# Fitting a nanobody to a helical face of a NifU family protein

A surface that mixes charged and nonpolar groups poses two chemical problems at once. A binder has to cover the nonpolar side chains, and it has to offer partners to the polar groups that it takes out of water. The largely helical site considered here, on a NifU family protein from Hyphomicrobiaceae, is such a surface: arginine, histidine and aspartate lie among leucines, valines and a phenylalanine.

The target sequence, which may be one domain of the protein: ATIKELLETRVHPAVAQDGGDITFAGFRDGIVYLHMRGACSGCPSSTATLRHGIENLLRHFCPEVEEVQAV

The starting nanobody (VHH): QVQLQESGGGLVQAGGSLRLSCAASGSTSGITEYDWDRQAPGKQRELVATISSTGSTIYADSVKGRFTISRDNAKNTVYLQMNSLKPEDTAVYYCNAKRLSLRSGYQEYWGQGTQVTVSS

Modelled complex:
């Protein structure tokens, strides 16, 4: 619940400004799985930077989050 | 760069109220959330409340119903209204801003903190 809320209210608006789209795909064993589309799915280095940014943001409120992965 | 300056801290009796302010300046576009964190002596820093760029709020369980985070976009200022204060609320309160973007990833900015002391 909190992970989805943070994604919808903090992450999605930020990436939408830059032409990206992110939707929640699941959470298991400390890993948050996301669908990343549009500008989010381009260059691997940009995708990695974004995944790490989302990890940092989620972990501040949800320490059980260890990692973010794209699916 | 974003600079954050907290104000409004002080000494207050238990049961009292204070309102903290966090004035943001600099390149504030793209900030996705503002938080209030606190750190009491000898304890780890803990999240108190967060407000998104669109106004969505989340609170720590320990402050729900007593604290309210809000923002004034025209003034680039975030507030924490603290009611029904208890001695255990004594801490340095920090304002924090987070930016997330496709190009620069994640950036985090902190204020210097403001002391809140609640006496019995």
């Amino acid at each position: 619940a909190t992970i989805k809320e943070l994604l919808e209210t903090r992450v999605h608006p930020a990436v939408a400004q830059d032409g990206g789209d992110i939707t929640f795909a699941g959470f298991r064993d400390g890993i948050v799985y996301l669908h990343m589309r549009g500008a989010c799915s381009g260059c691997p280095s940009s995708t990695a930077t974004l995944r790490h940014g989302i990890e940092n943001l989620l972990r501040h409120f949800c320490p059980e989050v260890e990692e973010v992965q794209a699916v | 760069q974003v600079q954050l300056q907290e104000s409004g801290g002080g000494l207050v009796q238990a049961g009292g109220s204070l309102r903290l302010s966090c004035a943001a300046s600099g390149s504030t576009s793209g900030i996705t959330e503002y938080d209030w964190d606190r750190q009491a002596p000898g304890k780890q820093r803990e999240l108190v409340a967060t407000i998104s760029s669109t106004g969505s709020t989340i609170y720590a369980d320990s402050v729900k119903g007593r604290f309210t985070i809000s923002r004034d976009n025209a003034k680039n200022t975030v507030y924490l209204q603290m009611n029904s204060l208890k001695p255990e609320d004594t801490a340095v309160y920090y304002c924090n801003a987070k930016r997330l973007s496709l190009r620069s990833g994640y950036q985090e900015y902190w204020g210097q903190g403001t002391q809140v002391t609640v006496s019995s």

All structures and binding effects described here are inferred by computation, and none is observed experimentally. Each mutant is made from the best design so far, called the parent sequence, and compared with it. Replacements are always in the binder. Numbering runs sequentially along each chain, without an antibody scheme.

## CDR2 at the target's arginine

The first mutant carries p.Thr50Tyr. In the starting design, this CDR2 threonine hydrogen-bonds to target Arg10 and rests against target Phe61. The mutant ranks far worse, and no reliable bound arrangement emerges for it. A likely reason is that a phenol ring cannot fit where a short side chain serves both neighbours. Threonine stays.

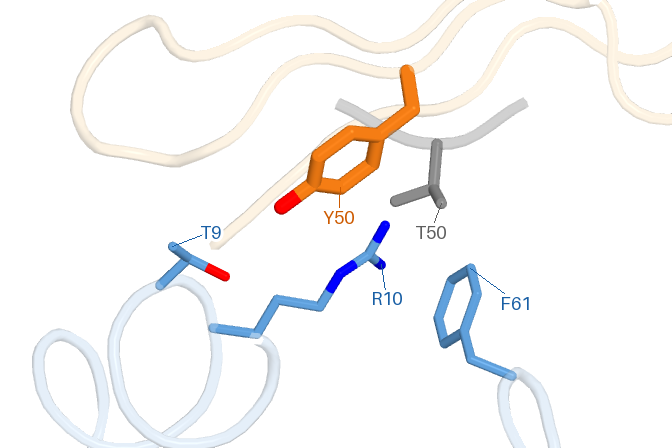
The replacement p.Thr50Tyr, with the old side chain in gray, the new one in orange, and target Thr9, Arg10 and Phe61 in blue. Here and below, any dashes link polar atoms that lie close in one sampled model; some don't hold up in repeat predictions, and the text doesn't count them.

## CDR3 along the aspartate and the helix surface

In CDR3, p.Arg103Phe replaces an arginine that forms a salt bridge with target Asp18. The change is predicted to be harmless, though it brings no gain, and the parent sequence is retained. The phenylalanine lies against the same aspartate. The salt bridge therefore seems to contribute little, as often happens when water competes for both charges.

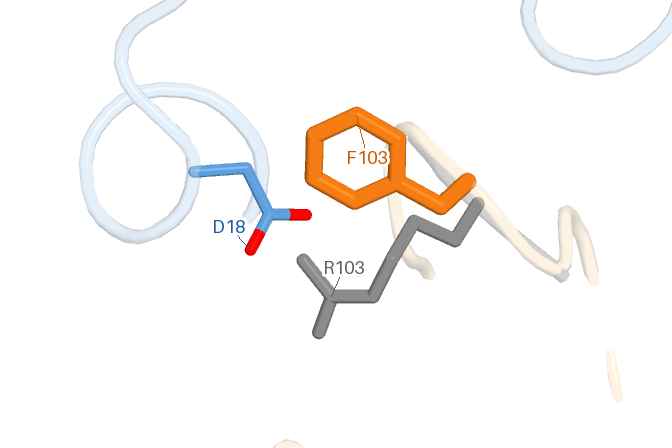
The replacement p.Arg103Phe beside target Asp18.

Further along CDR3, Tyr106 covers target Gly53, Asn56 and Leu57. With p.Tyr106His, the nanobody is expected to be a weaker binder, so the replacement is dropped. Its placement on the target is uncertain, leaving no new contacts to inspect. Glycine leaves a flat patch on a helix, and the imidazole may simply suit that patch less well.

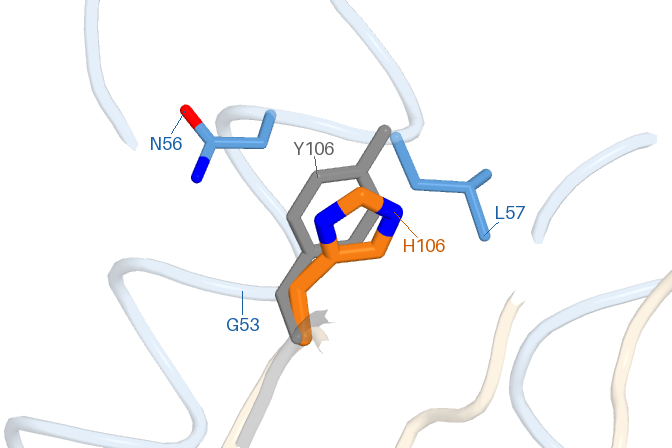
The replacement p.Tyr106His with target Gly53, Asn56 and Leu57.

At the same position, p.Tyr106Phe removes only the hydroxyl from the ring that covers those residues. This mutant ranks about level with the parent sequence and is not adopted. Phenylalanine still meets target Gly53 and Asn56, though no longer Leu57, which suggests that the hydroxyl is dispensable.

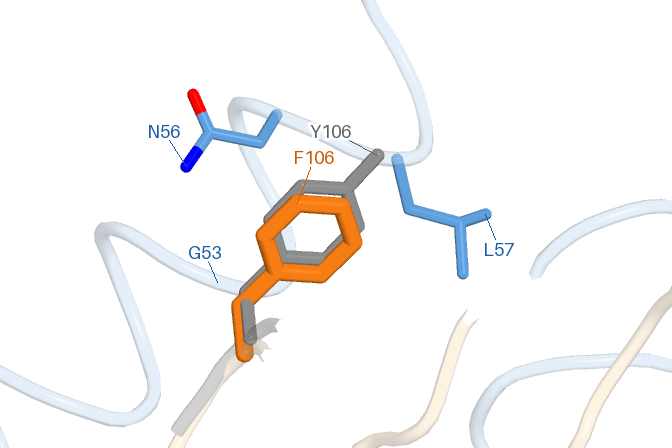
The replacement p.Tyr106Phe with target Gly53, Asn56 and Leu57.

## CDR1 and the aliphatic residues of CDR3

Asp35 in CDR1 hydrogen-bonds to target His60 and lies against it, and p.Asp35Glu lengthens this side chain by one methylene. The modelled interaction gets much stronger, and the mutant becomes the parent sequence. Glutamate keeps the hydrogen bond, while elsewhere binder Thr54 comes into contact with target Pro13. The longer reach may let the carboxylate meet the imidazole at a better angle and allow the nanobody to settle differently. A chemically conservative replacement can thus have a large predicted effect.

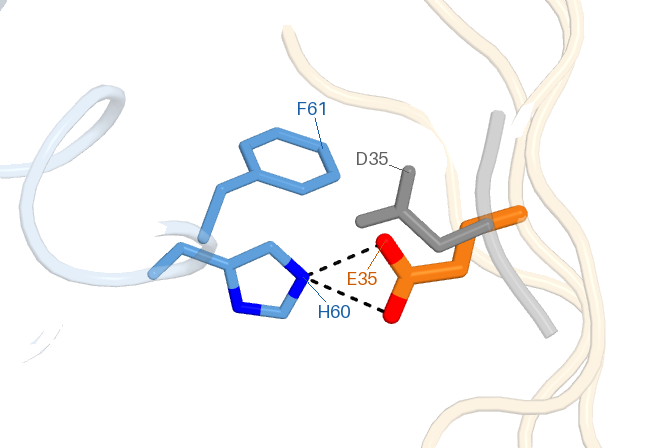
The replacement p.Asp35Glu near target His60 and Phe61.

Next comes p.Leu102Ile in CDR3. The leucine touches target Val15, Asp18, Ala39, Cys40 and Leu50, with a backbone hydrogen bond to Asp18. The replacement is predicted to be helpful and is carried forward. Isoleucine keeps the hydrogen bond and the same neighbours except target Leu50, so the contacts alone do not explain the gain. Branching nearer the backbone may help hold the loop in a suitable shape.

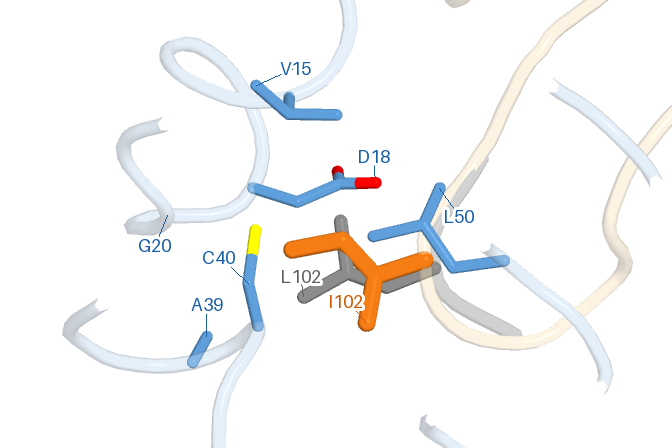
The replacement p.Leu102Ile among target Val15, Asp18, Ala39, Cys40 and Leu50.

One mutant combines p.Thr32Val and p.Glu33Asp in CDR1 with p.Tyr106Gln in CDR3. Beforehand, Thr32 hydrogen-bonds to the backbone of target Arg10, Glu33 forms a salt bridge with that arginine and touches target Phe61, and Tyr106 covers target Gly53, Asn56 and Leu57. The combination ranks better, and all three replacements enter the parent sequence.

Valine now rests on target Arg10 and Ala14, aspartate keeps the salt bridge, and glutamine lies over target Gly53 and Leu57. Binder Ser29 gains a hydrogen bond to target Gln17, while binder Thr54 and Ile58 lose touch with target Pro13 and Arg10, respectively. CDR1 may be seated better, but no single replacement can take the credit. An aromatic ring at binder position 106 is apparently optional in this setting.

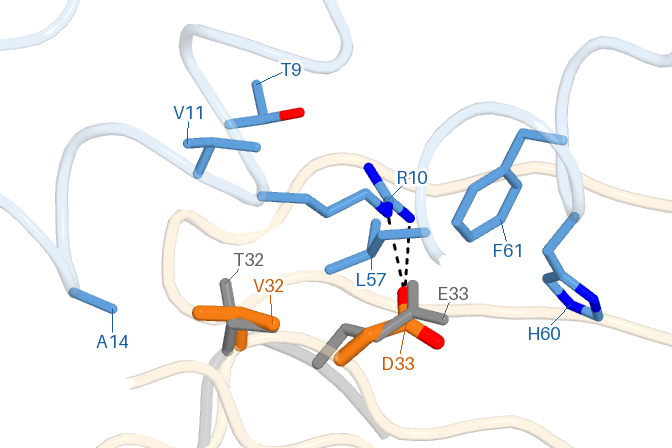
The replacements p.Thr32Val and p.Glu33Asp, with target residues including Arg10, Ala14 and Phe61.

Leu100 in CDR3 sits against target Val11, Leu50 and Gly53, and p.Leu100Ala cuts it back to a methyl group. The result is expected to be a far weaker binder, and leucine is kept. No dependable complex is predicted. Alanine probably falls short of this nonpolar patch and leaves a gap in the interface.

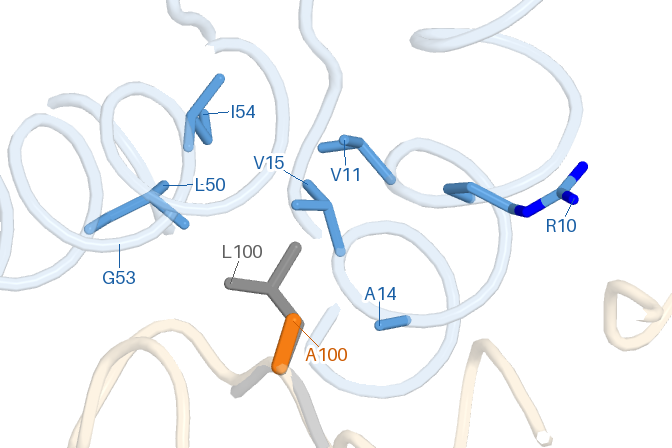
The replacement p.Leu100Ala, with target residues including Val11, Leu50 and Gly53.

## The loops around the target's Thr9 and Arg10

The replacements p.Val32Tyr, p.Asp33Asn and p.Ser52Leu all concern neighbours of target Arg10. Val32 touches it along with target Ala14, Asp33 pairs with its charge, and Ser52 in CDR2 lies against it and target Thr9. Together they are predicted to be very harmful and are discarded. The mutant cannot be placed with confidence. Two bulkier side chains may crowd the arginine, although this mutant cannot separate crowding from the loss of charge.

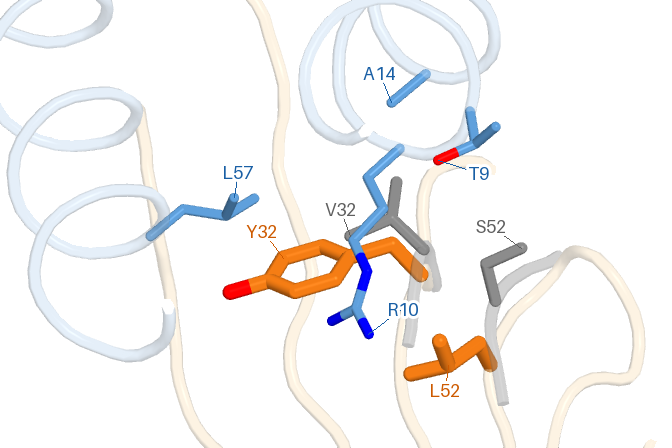
The replacements p.Val32Tyr and p.Ser52Leu near target Thr9, Arg10, Ala14 and Leu57.

Another mutant joins p.Ser52Arg to the CDR3 replacements p.Ser104Asn and p.Gln106Ile. In the parent sequence, Ser52 contacts target Thr9 and Arg10, Ser104 only grazes target Thr49, and Gln106 covers target Gly53 and Leu57. The mutant ranks far worse and is set aside, again without a trustworthy bound structure. A long cation next to the target's arginine is a plausible cause, but the CDR3 changes may contribute.

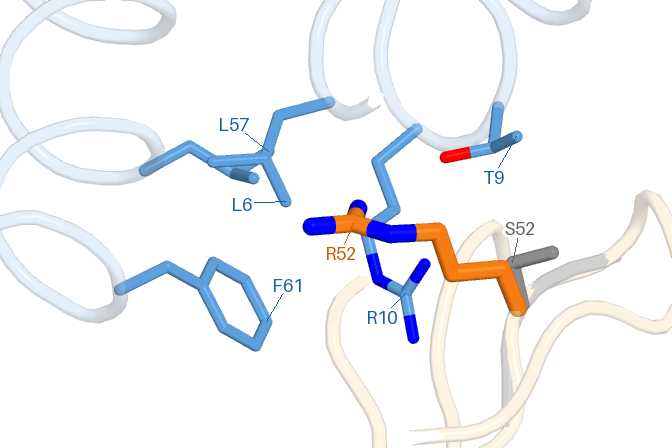
The replacement p.Ser52Arg, laid onto the parent sequence's pose, with target residues including Thr9 and Arg10.

Within CDR2, p.Ile51Val, p.Ser52Gly and p.Ser56Thr arrive together. Ile51 scarcely reaches target Arg10, Ser52 rests on target Thr9 and Arg10, and Ser56 touches that threonine and makes a backbone hydrogen bond to the arginine. The modelled interaction gets weaker, so the parent sequence stands. Valine and threonine reproduce the old contacts, and binder Asp33 adds packing against the arginine, but glycine only brushes the serine's partners. Lost packing or a looser loop at position 52 could be responsible, though neither is isolated.

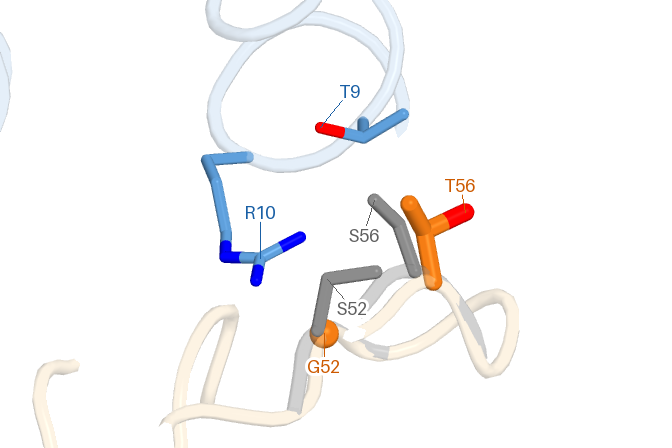
The replacements p.Ser56Thr and p.Ser52Gly beside target Thr9 and Arg10.

## CDR3 from the target's His60 to its Asp18

Now consider p.Lys98Glu, p.Ile102Leu and p.Gln106Phe, all in CDR3. Lys98 lies against target His60, Ile102 meets target Asp18, Ala39 and Cys40, and Gln106 covers target Gly53 and Leu57. This mutant is expected to be a much weaker binder and is not kept.

Its contacts nevertheless look attractive. The new glutamate and binder Glu108 both hydrogen-bond to target His60, leucine adds target Leu50, and phenylalanine adds target Asn56. Against this, binder Ser29 loses its bond to target Gln17 and binder Ile58 leaves target Phe61. One possibility is that swapping lysine for an acid concentrates too much negative charge near binder Glu35, which already engages the histidine.

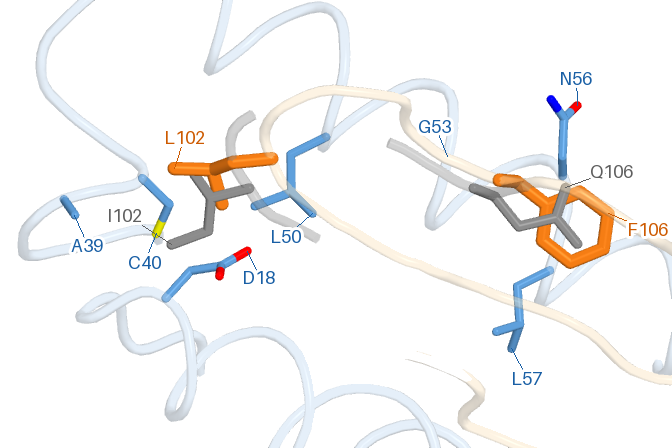
The replacements p.Ile102Leu and p.Gln106Phe, with target residues including Asp18, Leu50, Gly53 and Asn56.

The next mutant carries p.Ile58Leu, p.Lys98Asp and p.Ile102Tyr. Ile58 in CDR2 touches target Ala1 and Phe61, while Lys98 and Ile102 have the partners just described. It ranks far below the parent sequence, which remains in place. Leucine keeps the old contacts, but aspartate meets target Leu57 instead of His60. Tyrosine spreads over target Val15, Asp18, Cys40, Ser46 and Leu50 without the backbone hydrogen bond, and binder Ser29 again loses its bond. An acid at position 98 is common to this mutant and the previous one, yet the bulky tyrosine is an equally reasonable suspect.

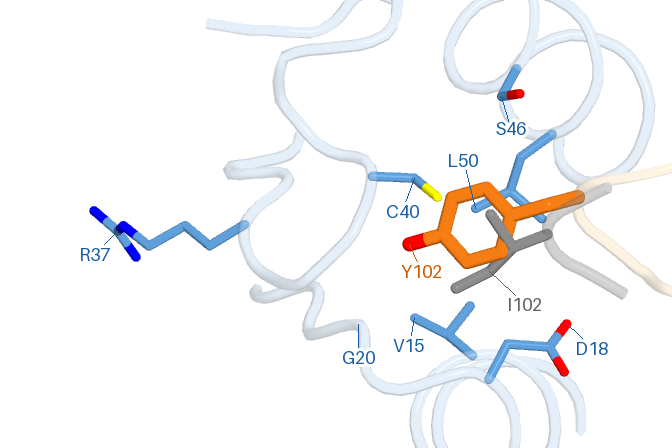
The replacement p.Ile102Tyr, with target residues including Val15, Asp18, Cys40, Ser46 and Leu50.

## The serines of CDR2

On its own, p.Ser52Gln lengthens the residue lying against target Thr9 and Arg10 while keeping it polar and neutral. The replacement is predicted to be very harmful and is rejected. No convincing complex emerges. Since no charge is introduced, lack of room is the likeliest explanation.

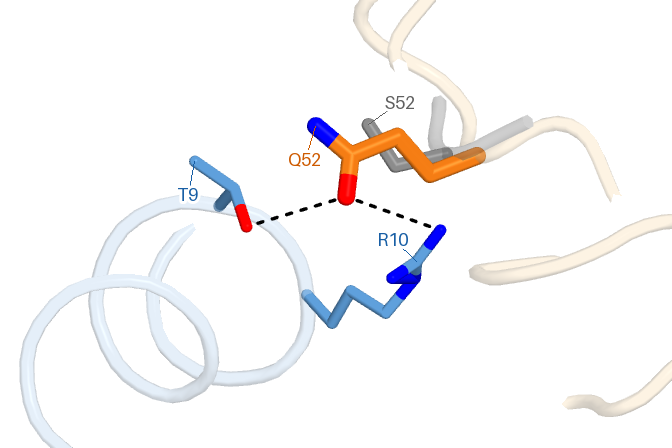
The replacement p.Ser52Gln beside target Thr9 and Arg10.

With p.Ser52Thr, the same serine beside target Thr9 and Arg10 gains a methyl group. The modelled interaction gets much weaker, and serine stays. Threonine touches the arginine but loses target Thr9. Binder Ser56 also loses its backbone hydrogen bond to the arginine, and binder Ser29 its bond to target Gln17. Even a small branch seems to push CDR2 out of position, and extra CDR3 contacts with target Ala14 and Val15 do not compensate.

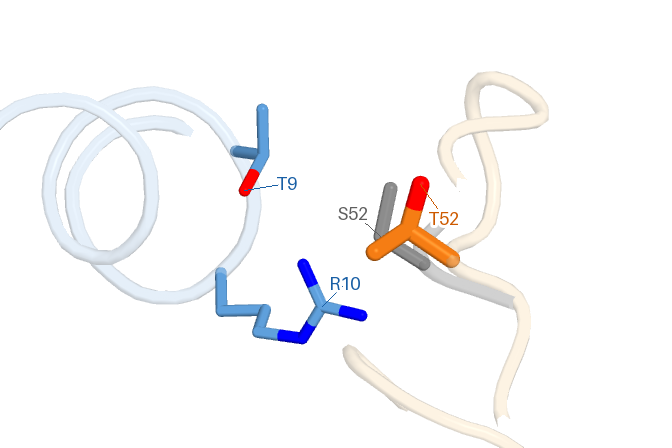
The replacement p.Ser52Thr beside target Thr9 and Arg10.

The adjacent binder residue, Ser53, makes only glancing contact with target Thr9 and Pro13, and p.Ser53Gly removes its side chain. This mutant ranks worse and is dropped. Glycine has no persistent target contact, and the bond from binder Ser29 to target Gln17 disappears. So little direct contact is lost that the effect may be indirect, perhaps through greater loop flexibility.

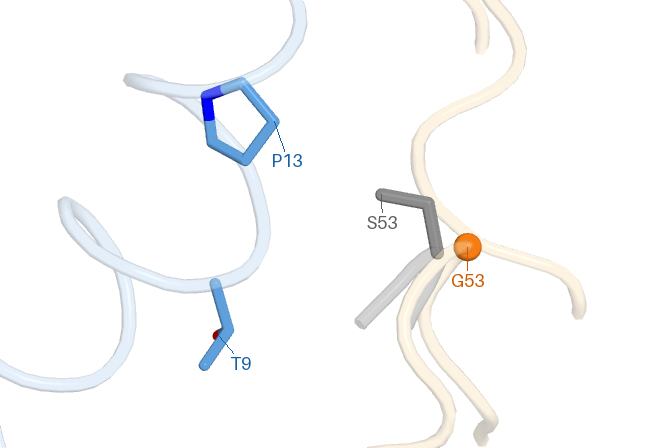
The replacement p.Ser53Gly near target Thr9 and Pro13.

## The nonpolar patch and the neighbouring arginine

A further combination is p.Thr50Val in CDR2 with p.Leu100Asp and p.Gly105Leu in CDR3. Thr50 hydrogen-bonds to target Arg10 and touches target Phe61, Leu100 covers target Val11, Leu50 and Gly53, and Gly105 skims target Thr49 and Gly53. The mutant is expected to be a far weaker binder and is discarded. Its bound position is unresolved. Burying a carboxylate on a nonpolar patch is probably costly, but the lost hydroxyl or the bulk replacing glycine could also matter.

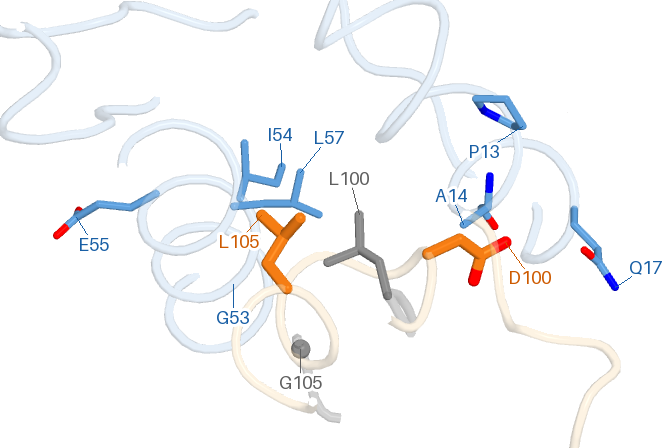
The replacements p.Leu100Asp and p.Gly105Leu, laid onto the parent sequence's pose, with target residues including Ala14, Gly53, Ile54 and Leu57.

In CDR1, p.Asp33Asn now appears alone, neutralizing the salt-bridge partner of target Arg10. The modelled interaction is essentially unchanged, and the parent sequence keeps aspartate. Asparagine hydrogen-bonds to the arginine, and binder Leu100 gains contact with target Ile54. A neutral acceptor seems sufficient, which points toward the bulky residues at positions 32 and 52 as the trouble in the earlier mutant containing this replacement.

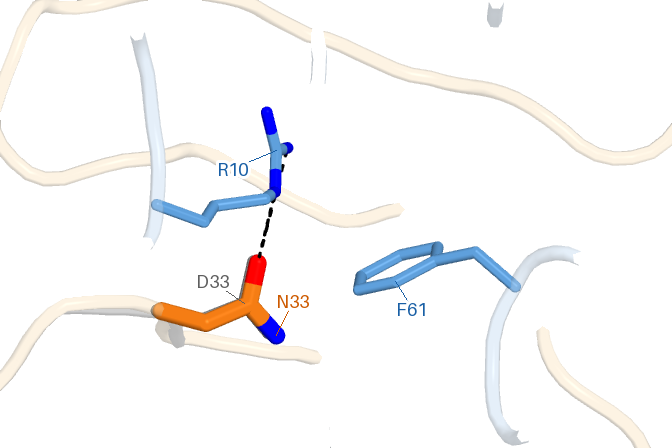
The replacement p.Asp33Asn near target Arg10 and Phe61.

The replacement p.Leu100Phe puts an aromatic ring where the CDR3 leucine meets target Val11, Leu50 and Gly53. It is predicted to be very harmful and is not adopted. Phenylalanine keeps those partners and adds target Ala14, Val15 and Ile54, while binder Ser29 loses its bond to target Gln17. The ring may act as a wedge, touching more residues locally while disturbing the fit elsewhere.

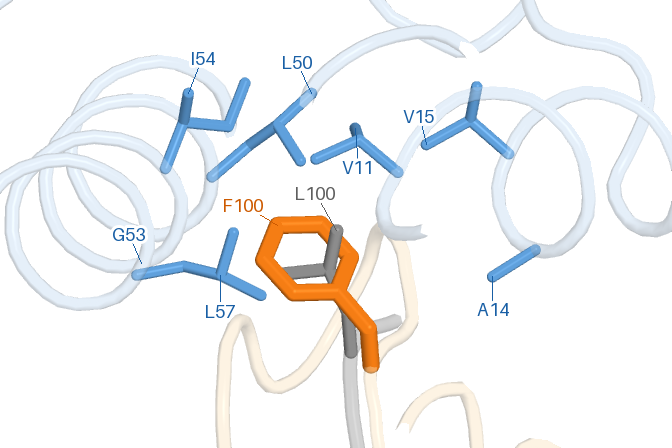
The replacement p.Leu100Phe among target Val11, Ala14, Val15, Leu50, Gly53 and Ile54.

## The interface as a whole

The best design carries p.Thr32Val, p.Glu33Asp, p.Asp35Glu, p.Leu102Ile and p.Tyr106Gln. It ranks far better than the starting nanobody, and its interface is predicted with confidence.

Its sequence: QVQLQESGGGLVQAGGSLRLSCAASGSTSGIVDYEWDRQAPGKQRELVATISSTGSTIYADSVKGRFTISRDNAKNTVYLQMNSLKPEDTAVYYCNAKRLSIRSGQQEYWGQGTQVTVSS

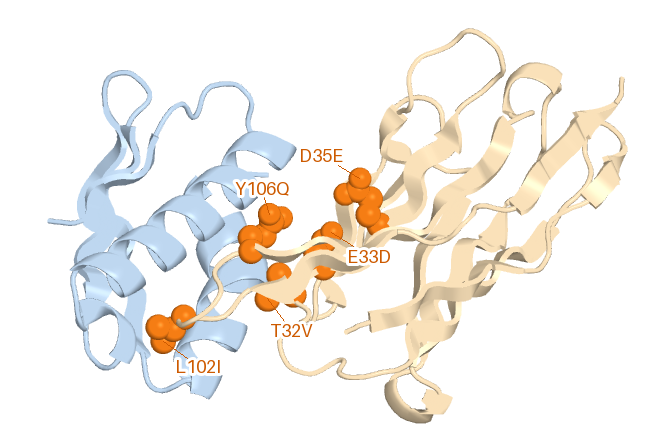
The whole final complex, with the target in pale blue, the binder in pale orange, and side chains that differ from the start as orange spheres.

Around target Arg10, the predictions favor compact binder side chains: threonine at 50, serine at 52, and a hydrogen-bond acceptor, charged or neutral, at 33. Valine at 32 belongs to a favorable combination. At target His60 they favor glutamate over aspartate at binder position 35, the clearest single gain, with lysine retained at 98.

In CDR3, they favor medium-sized aliphatic residues: leucine at 100 for the nonpolar patch, and isoleucine at 102 with its backbone hydrogen bond to target Asp18. Binder position 103 need not be charged, and 106 accepts tyrosine, phenylalanine or, in combination, glutamine, though histidine ranks worse.

The predictions argue against tyrosine at binder position 50, anything larger than serine at 52, glycine at 53, and either shrinking or enlarging Leu100. Acids at 98 are also suspect, on the evidence of combined replacements only. On this target, a close fit that preserves the surrounding hydrogen bonds is predicted to serve better than added bulk.